The target is a tRNA-binding protein from Exiguobacterium.

Target sequence: MKPVVFLDLFNALDLRVGTILSISDYADGMVQLELQFDGFTRRFSLAWESLRPDVHELLGKQAIAVLNIPGHIPEESGRLLEIGRAEQWMPILVVPEHPIPEGARVE

Starting nanobody (VHH), numbered sequentially along the chain: QLQLVESGGGLVQAGGSMRLSCAASGSIRYYTMGWHRQAPGKQRELVAAIFLGVTKYDDSVKGRFTISRDNTKNTVYLQMNSLKVEDTAVYYCARIVSDGDSANYYWGQGTQVTVSS

In silico complex, binder last:
């Protein structure tokens, strides 16, 4: 279990729900997702390898982003929340329980 | 140490069918599982993959090959129908694990499939 942190550390993160608008191959083994938020879009590059056969099923679905941290590549900022990396599983996205307006804050 | 053991290969006439099995020594449920093949003088290439019930196929095998899995037996299958001489290759089972920015492949030893005309 990780040590306790102050709440102000968590509150400094800009966590929001976005809607997946497009999915494209980016570079060798990477996938690039474009997400819609309230009044803006953001791109996220992910090392999902071309062997994730369900990737196109994500179109129109939602995900949770941390917008104000460094991205996976230098020209991007923000990352999508994932489950499975610590378990050495194929990572999947963290999604809201029900569809919700784009740009909704996560707290 | 995961082990993957392929079986079911052999000699078959063109137009025939064959079913490959891949028995895993550990869980396959939360991984992409795949079949790859390597023909003489060629690079190993993806044939089919499955993740959480969703499948993907190389265009050359669509409609002829079916990947499936049994999570309770930790076994992946490749049903190959309407076989062609061009399908002749060593077929490898793989379990794929993400380690951050890339995937790692755990390979079986392979099983030879030979399609005669």
């Amino acid at each position: 279990m990780k040590p306790v942190v102050f709440l102000d550390l968590f509150n400094a993160l800009d966590l929001r729900v976005g809607t997946i608008l497009s999915i494209s191959d980016y570079a060798d083994g990477m996938v690039q997702l474009e997400l819609q938020f309230d009044g803006f879009t953001r791109r996220f590059s992910l090392a999902w390898e071309s062997l994730r056969p369900d990737v196109h099923e994500l179109l129109g679905k939602q995900a949770i982003a941390v917008l104000n941290i460094p991205g996976h590549i230098p020209e991007e900022s923000g990352r999508l929340l994932e489950i499975g990396r610590a378990e050495q599983w194929m990572p999947i996205l963290v999604v809201p329980e029900h569809p919700i307006p784009e740009g909704a804050r996560v707290e | 140490q995961l082990q993957l053991v392929e079986s079911g290969g052999g000699l078959v006439q063109a137009g025939g069918s064959m079913r490959l099995s891949c028995a895993a020594s550990g869980s396959i449920r939360y991984y992409t599982m795949g079949w790859h093949r390597q023909a003489p003088g060629k690079q190993r290439e993806l044939v089919a993959a499955i993740f959480l019930g969703v499948t993907k196929y190389d265009d050359s095998v669509k409609g002829r090959f079916t990947i499936s899995r049994d999570n309770t037996k930790n076994t992946v299958y490749l049903q190959m129908n309407s076989l062609k001489v061009e399908d002749t290759a060593v077929y490898y089972c793989a379990r794929i694990v993400s380690d951050g920015d890339s995937a790692n492949y755990y390979w079986g030893q392979g099983t030879q499939v030979t399609v005669s005309s």

Every structure and outcome here comes from computational prediction, and no binding has been measured.

What happens with tyrosine in place of Thr55 in the binder's CDR2 loop, plus threonine in place of Val97 and tryptophan in place of Gly100 in CDR3?

Result: The variant is a poorer predicted binder than the starting design, which remains the current lead. Neither can be placed reliably on the target, so contacts cannot explain the difference.

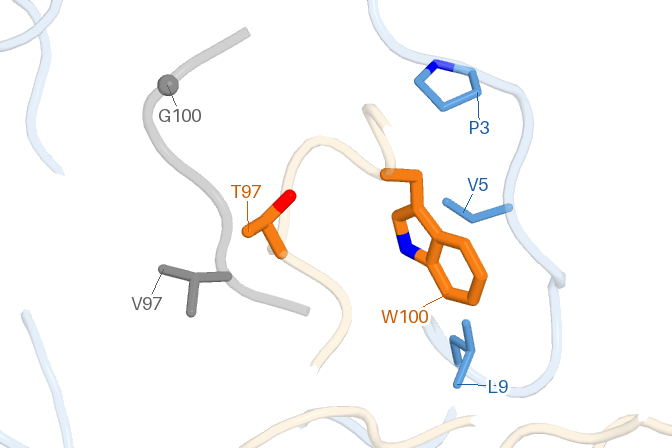
Tryptophan in place of Gly100 and threonine in place of Val97, with the old binder laid onto the new pose (old side chains gray, new ones orange, target Pro3, Val5 and Leu9 blue). Here and below, any dashes link polar atoms that lie close in one sampled model; a bond that most other predictions lack is treated as absent in the text.

How does the binder fare with only alanine in place of Gly100?

Result: The predicted effect is negative. Alanine adds a methyl group and restricts the CDR3 backbone, but the binder's position is still uncertain and the cause is unclear.

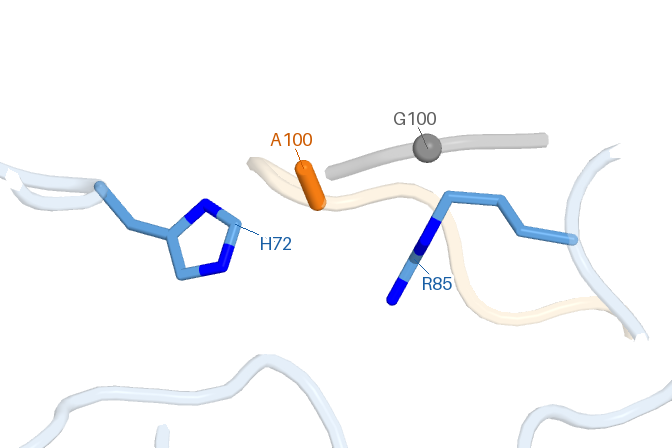
Alanine in place of Gly100, with target His72 and Arg85.

What about glycine in place of Tyr30 in CDR1, with aspartate in place of Val97 and glycine in place of Ser98 in CDR3?

Result: This combination is predicted to be damaging. It removes two side chains and adds a negative charge, though again there is no dependable interface to interpret.

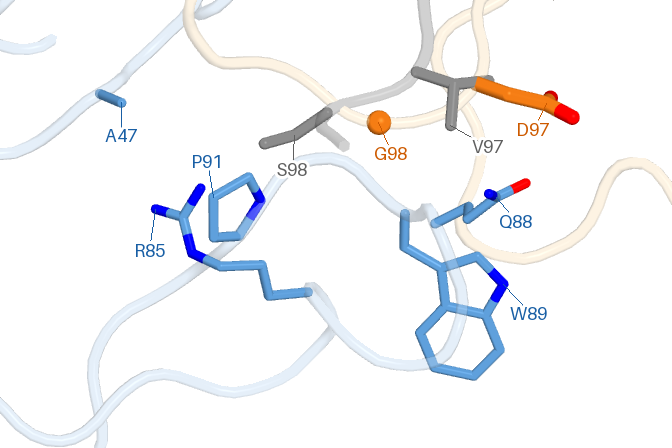
Glycine in place of Ser98 and aspartate in place of Val97, with target Ala47, Arg85, Gln88, Trp89 and Pro91.

What does valine in place of Thr32 do in CDR1?

Result: The variant is predicted to bind more tightly and becomes the current lead. The binder now takes up a defined position, with Val32 resting against target Arg52, Pro53 and Met90. Valine has nearly the shape of threonine but carries a methyl where threonine has a hydroxyl, which probably suits the nonpolar proline and methionine better.

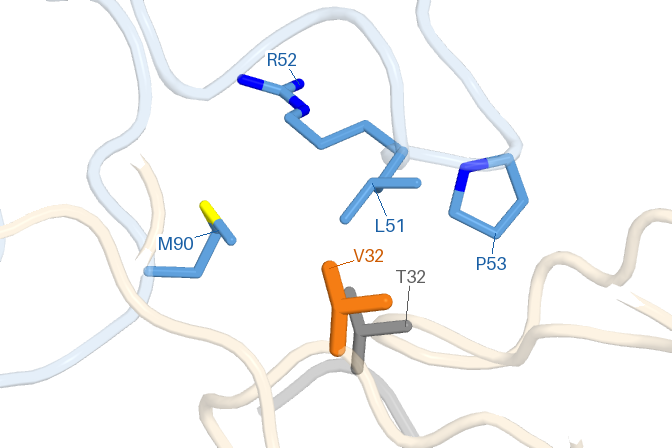
Valine in place of Thr32, with target Leu51, Arg52, Pro53 and Met90.

What follows from tyrosine in place of Val97, serine in place of Asp101 and lysine in place of Asn104, all in CDR3?

Result: This is a predicted gain, and all three edits are carried forward. Val97 only grazes target Gln88, Trp89 and Met90, whereas the larger Tyr97 packs against them. Ser101 keeps a faint contact with target Ala47 but loses one with His72, and position 104 has no consistent partner before or after. Binder Ala103 also settles against target Glu49. The aromatic ring is the likeliest contributor, although it is not tested alone.

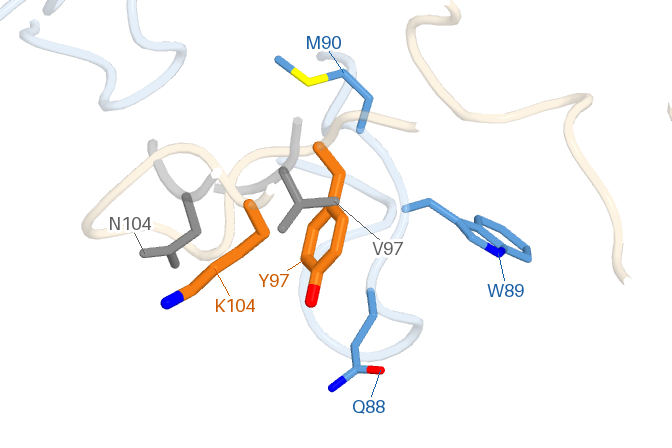
Tyrosine in place of Val97 and lysine in place of Asn104, with target Gln88, Trp89 and Met90.

How does the binder respond to arginine in place of Tyr30, asparagine in place of Tyr97 and valine in place of Gly100?

Result: The predicted loss is large, and the binder no longer has a reliable placement. In the current lead, both tyrosines lie against target Trp89, and Tyr97 also covers target Gln88 and Met90. Exchanging both rings for polar side chains plausibly removes much of that support.

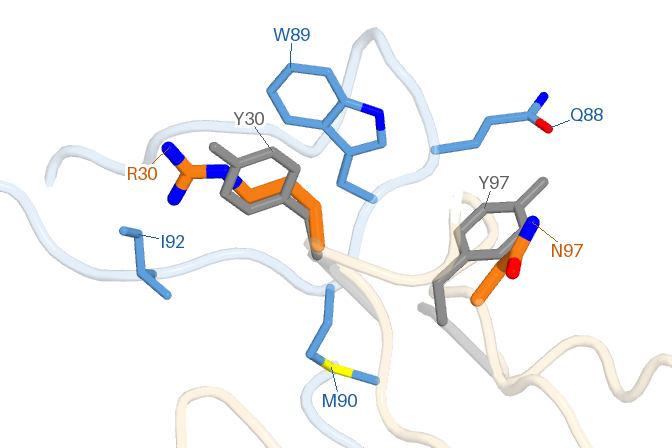
Arginine in place of Tyr30 and asparagine in place of Tyr97, with target Gln88, Trp89, Met90 and Ile92.

What happens with leucine in place of Tyr30, alanine in place of Val54 and aspartate in place of Tyr97?

Result: The variant is predicted to bind much more weakly. Leu30 preserves the packing on target Trp89 and the backbone hydrogen bond with Met90. In CDR2, Ala54 meets target Pro53 and Asp54, where valine meets Asp54 and Glu57. Asp97 loses target Trp89 and only skims Gln88 and Met90, suggesting that a short, charged side chain is a poor substitute for the ring. Binder Tyr31 also loses its hydrogen bond to the target's Gln88 backbone, and Val32 its packing on target Pro53.

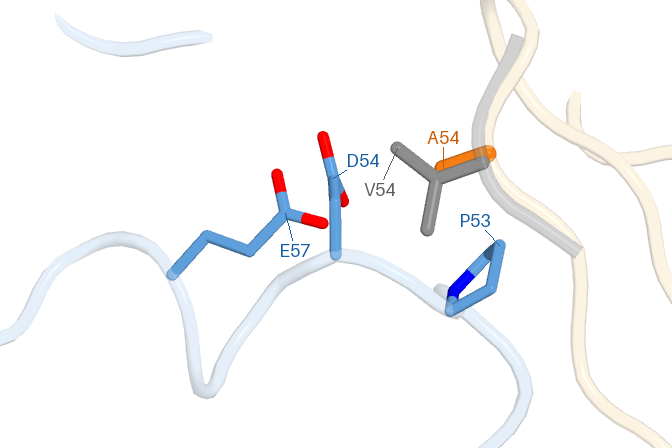
Alanine in place of Val54, with target Pro53, Asp54 and Glu57.

What comes of phenylalanine in place of Leu52 in CDR2, together with aspartate in place of Ser101?

Result: The pair is predicted to be advantageous, making this variant the current lead. Phe52, like leucine, only brushes target Ile92. Asp101 restores the starting residue and lightly touches target His72 as well as Ala47. These marginal contacts do not explain the gain or show which edit is responsible.

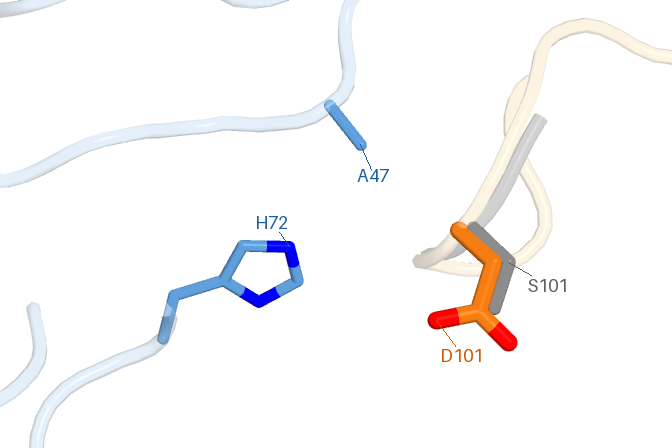
Aspartate in place of Ser101, with target Ala47 and His72.

What is the effect of leucine in place of Tyr30, aspartate in place of Tyr97 and leucine in place of Gly100?

Result: This is a far poorer predicted binder. Leu30 again keeps the tyrosine's contacts, while Asp97 gives up the close fit to target Gln88, Trp89 and Met90. Binder Tyr31 and Ser98 lose their hydrogen bonds to the target backbone at Gln88 and Ala47, respectively, and Ser98 stops packing on target Met90. New contacts fail to compensate: the Leu100 backbone bonds to target Arg85, binder Leu46 meets target Leu51, and binder Ile96 meets target Glu49 and Met90.

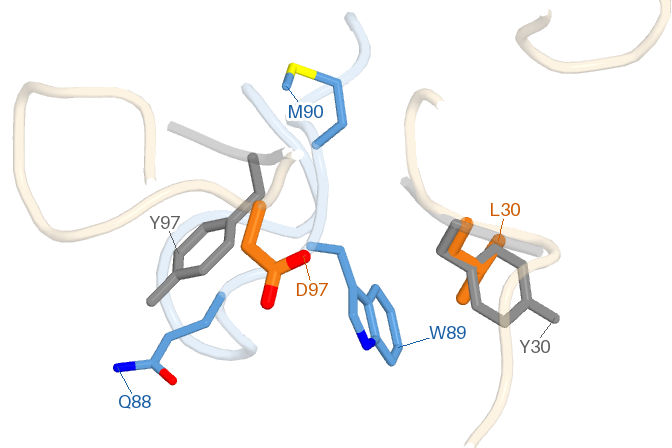
Aspartate in place of Tyr97 and leucine in place of Tyr30, with target Gln88, Trp89 and Met90.

What if Tyr30 stays, with just aspartate in place of Tyr97 and leucine in place of Gly100?

Result: The predicted effect is strongly negative, so a large loss does not require the edit at position 30. Asp97 makes only glancing contact, and the same Tyr31 and Ser98 interactions disappear, although Leu100 again bonds to target Arg85. One reading is that Tyr97 both covers the target and helps position nearby binder residues.

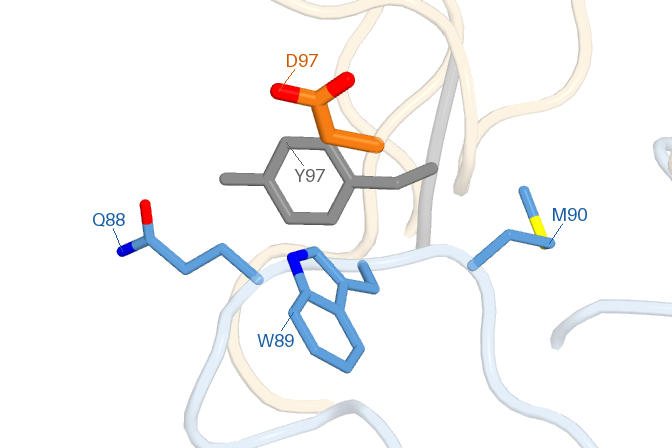
Aspartate in place of Tyr97, with target Gln88, Trp89 and Met90.

How does the binder fare with tyrosine in place of Phe51 and asparagine in place of Val54 in CDR2, plus histidine in place of Tyr97?

Result: The variant is predicted to bind more weakly, and it shifts on the target. Phe51 spans target Arg52, Pro53, Asp54, Met90 and Ile92, of which tyrosine retains only Pro53 and Met90. Asn54 merely grazes target Glu57, and His97 target Leu51 and Gln88. Binder Ala49 and Phe52 gain packing, but the Tyr31 and Ser98 hydrogen bonds go, as does Ile96's packing on target Leu51. Each edit adds polarity, which may suit these closely packed sites poorly.

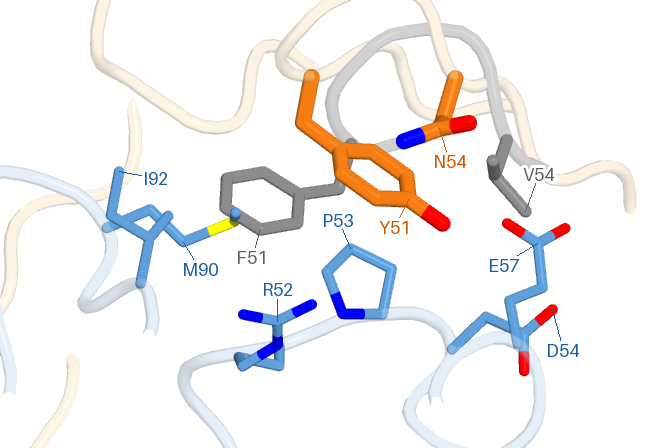
Tyrosine in place of Phe51 and asparagine in place of Val54, with target Arg52, Pro53, Asp54, Glu57, Met90 and Ile92.

What does tryptophan in place of Phe52 do?

Result: The edit is predicted to be tolerated, with little change, and the current lead stays. The larger ring still only brushes target Ile92, so extra bulk here appears to find no more surface to cover.

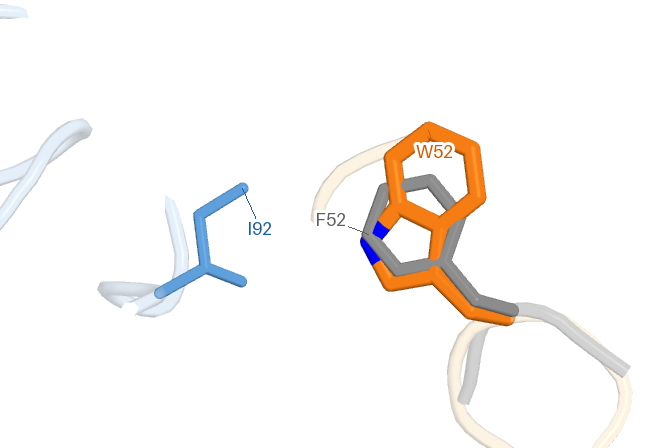
Tryptophan in place of Phe52, with target Ile92.

What about arginine in place of Tyr105 in CDR3?

Result: Predicted binding is about the same, and the edit is not kept. Tyrosine's faint contact with target Leu51 gives way to a salt bridge with target Glu49, and binder Ala49 gains packing on target Pro53. The charge pairing may do little more than repay the cost of drawing both groups away from water.

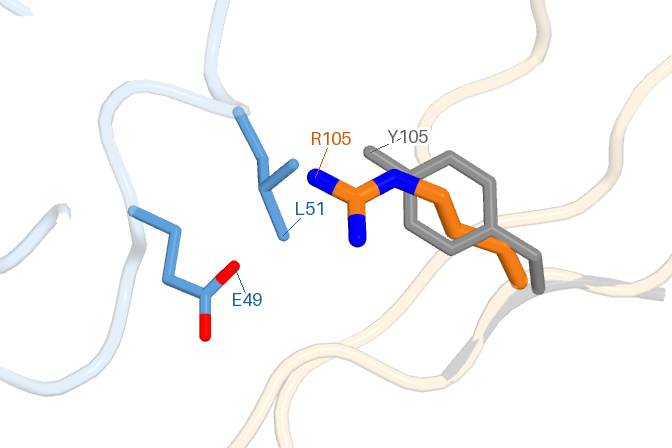
Arginine in place of Tyr105, with target Glu49 and Leu51.

What follows from glycine in place of Tyr30 and threonine in place of Val32, with tyrosine in place of Ile96 in CDR3?

Result: Together they are predicted to be severely damaging. Gly30 keeps the backbone hydrogen bond with target Met90 but has no side chain to lay against Trp89. Thr32 leaves target Pro53 and Met90 for Leu51, packing on it and bonding to its backbone. Tyr96 contacts that same leucine, as isoleucine does. Although the backbone of binder Asp99 gains a bond to target Arg85, Tyr97 loses its packing on target Trp89 and Met90, and Ser98 on Met90. Thinner coverage of this nonpolar patch is a likely cause.

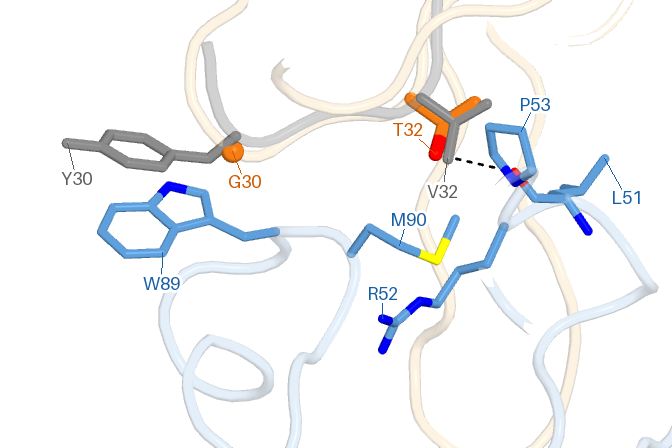
Threonine in place of Val32 and glycine in place of Tyr30, with target Leu51, Arg52, Pro53, Trp89 and Met90.

How does the binder respond to glycine in place of Tyr97, alanine in place of Gly100 and glycine in place of Asp101?

Result: A large predicted loss follows, and the binder's position becomes uncertain. Of these residues, only Tyr97 packs firmly on the target in the current lead, so losing its ring is the main suspect. The new glycines may also loosen CDR3.

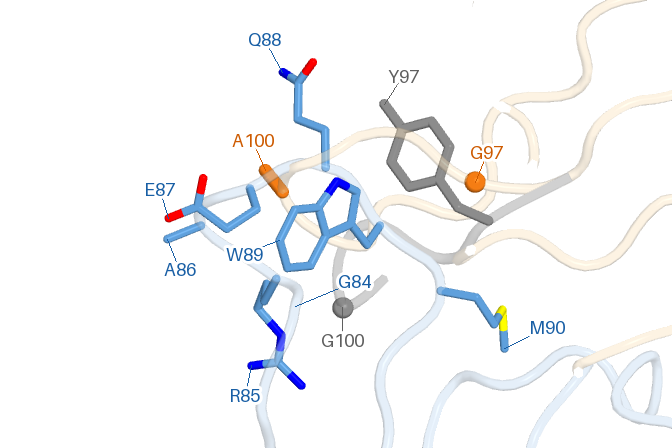
Glycine in place of Tyr97 and alanine in place of Gly100, with the variant laid onto the earlier design's pose and target Gly84 through Met90 drawn.

What is the effect of methionine in place of Gly100?

Result: The predicted effect is roughly neutral, leaving the current lead unchanged. Glycine lightly touches target Ala47, His72 and Arg85. Met100 forms a backbone hydrogen bond to target His72, and binder Asp99 forms one to target Arg85, without evident benefit. Since a long side chain fits here, Asp97 looks more suspect than Leu100 in the earlier variants carrying both.

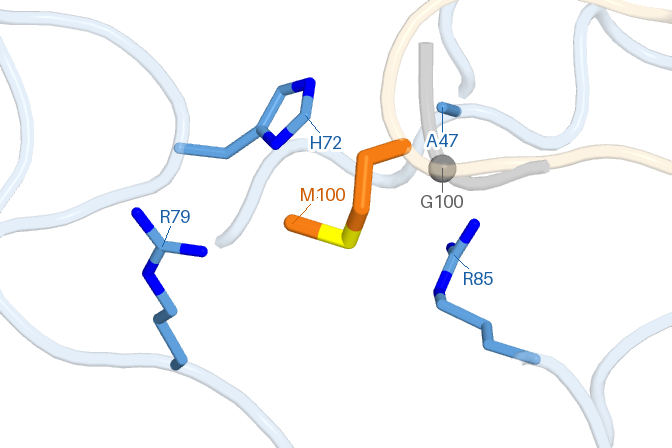
Methionine in place of Gly100, with target Ala47, His72, Arg79 and Arg85.

What comes of leucine in place of Lys56 in CDR2, with aspartate in place of Tyr97 and glycine in place of Ser98?

Result: The variant is a much poorer predicted binder. Leu56 lies against target Pro53 just as lysine does, but Asp97 keeps only a trace of contact with target Gln88, and Tyr31 loses its hydrogen bond there. Gly98 trades serine's contacts for a backbone bond with that glutamine. Binder Asp99 gains packing on target Ala47 and Trp48 and a salt bridge with Arg85, apparently too little to replace what is lost.

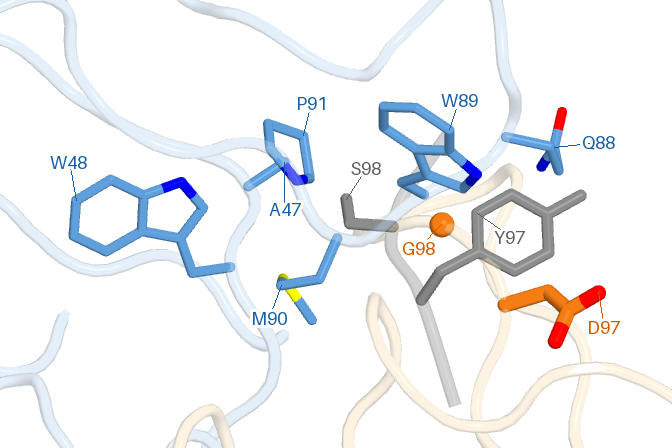
Glycine in place of Ser98 and aspartate in place of Tyr97, with target Ala47, Trp48 and Gln88 through Pro91.

What happens with glycine in place of Ser98, tyrosine in place of Asp99 and leucine in place of Gly100?

Result: Binding is predicted to be far weaker, even with Tyr97 retained. Ser98 hydrogen-bonds to the target's Ala47 backbone and packs on Met90, whereas glycine only skims that surface. Tyr99 fits more closely against target Arg85 than aspartate does, and Leu100 makes little contact. Losing the serine's hold is a plausible cause, though the edits are not separated.

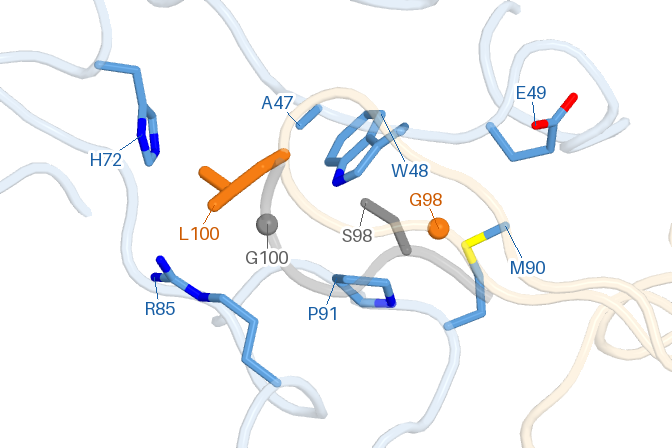
Glycine in place of Ser98 and leucine in place of Gly100, with target Ala47, Trp48, Glu49, His72, Arg85, Met90 and Pro91.

The best design overall has valine in place of Thr32, phenylalanine in place of Leu52, tyrosine in place of Val97 and lysine in place of Asn104. It is a far better predicted binder than the starting design, with a confidently modelled interface.

Final sequence: QLQLVESGGGLVQAGGSMRLSCAASGSIRYYVMGWHRQAPGKQRELVAAIFFGVTKYDDSVKGRFTISRDNTKNTVYLQMNSLKVEDTAVYYCARIYSDGDSAKYYWGQGTQVTVSS

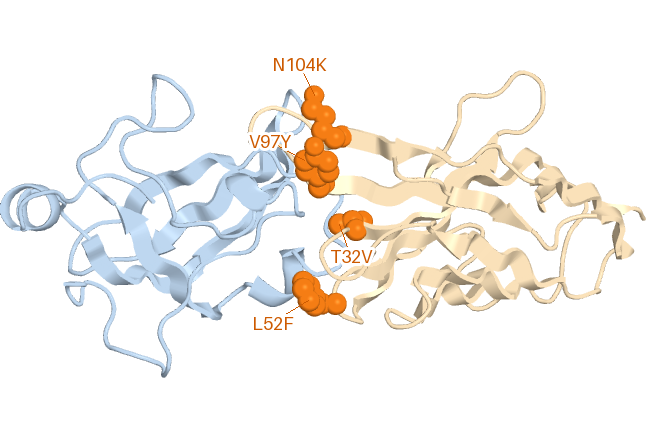
The whole final complex, with the target pale blue, the binder pale orange and side chains that differ from the start as orange spheres.

The predictions favor a binder that covers the target's Gln88 to Met90 stretch and the loop around Pro53 with aromatic and nonpolar side chains. The clearest preference is for valine over threonine at binder position 32. Combined edits also point to tyrosine at 97, phenylalanine at 51 and a bulky residue at 30 against target Trp89. Binder Tyr31 and Ser98 supply hydrogen bonds to the target backbone, while Val54, Lys56, Ile96 and Ala103 add surrounding packing.

The predictions disfavor combinations that put small or charged residues at 97, glycine at 30 or 98, or more polar residues at 51 and 54. Extra bulk at 52 or 100 and a salt bridge from 105 can be tolerated but bring no predicted gain, and new contacts with target Arg85 do not make up for lost packing around Trp89 and Met90.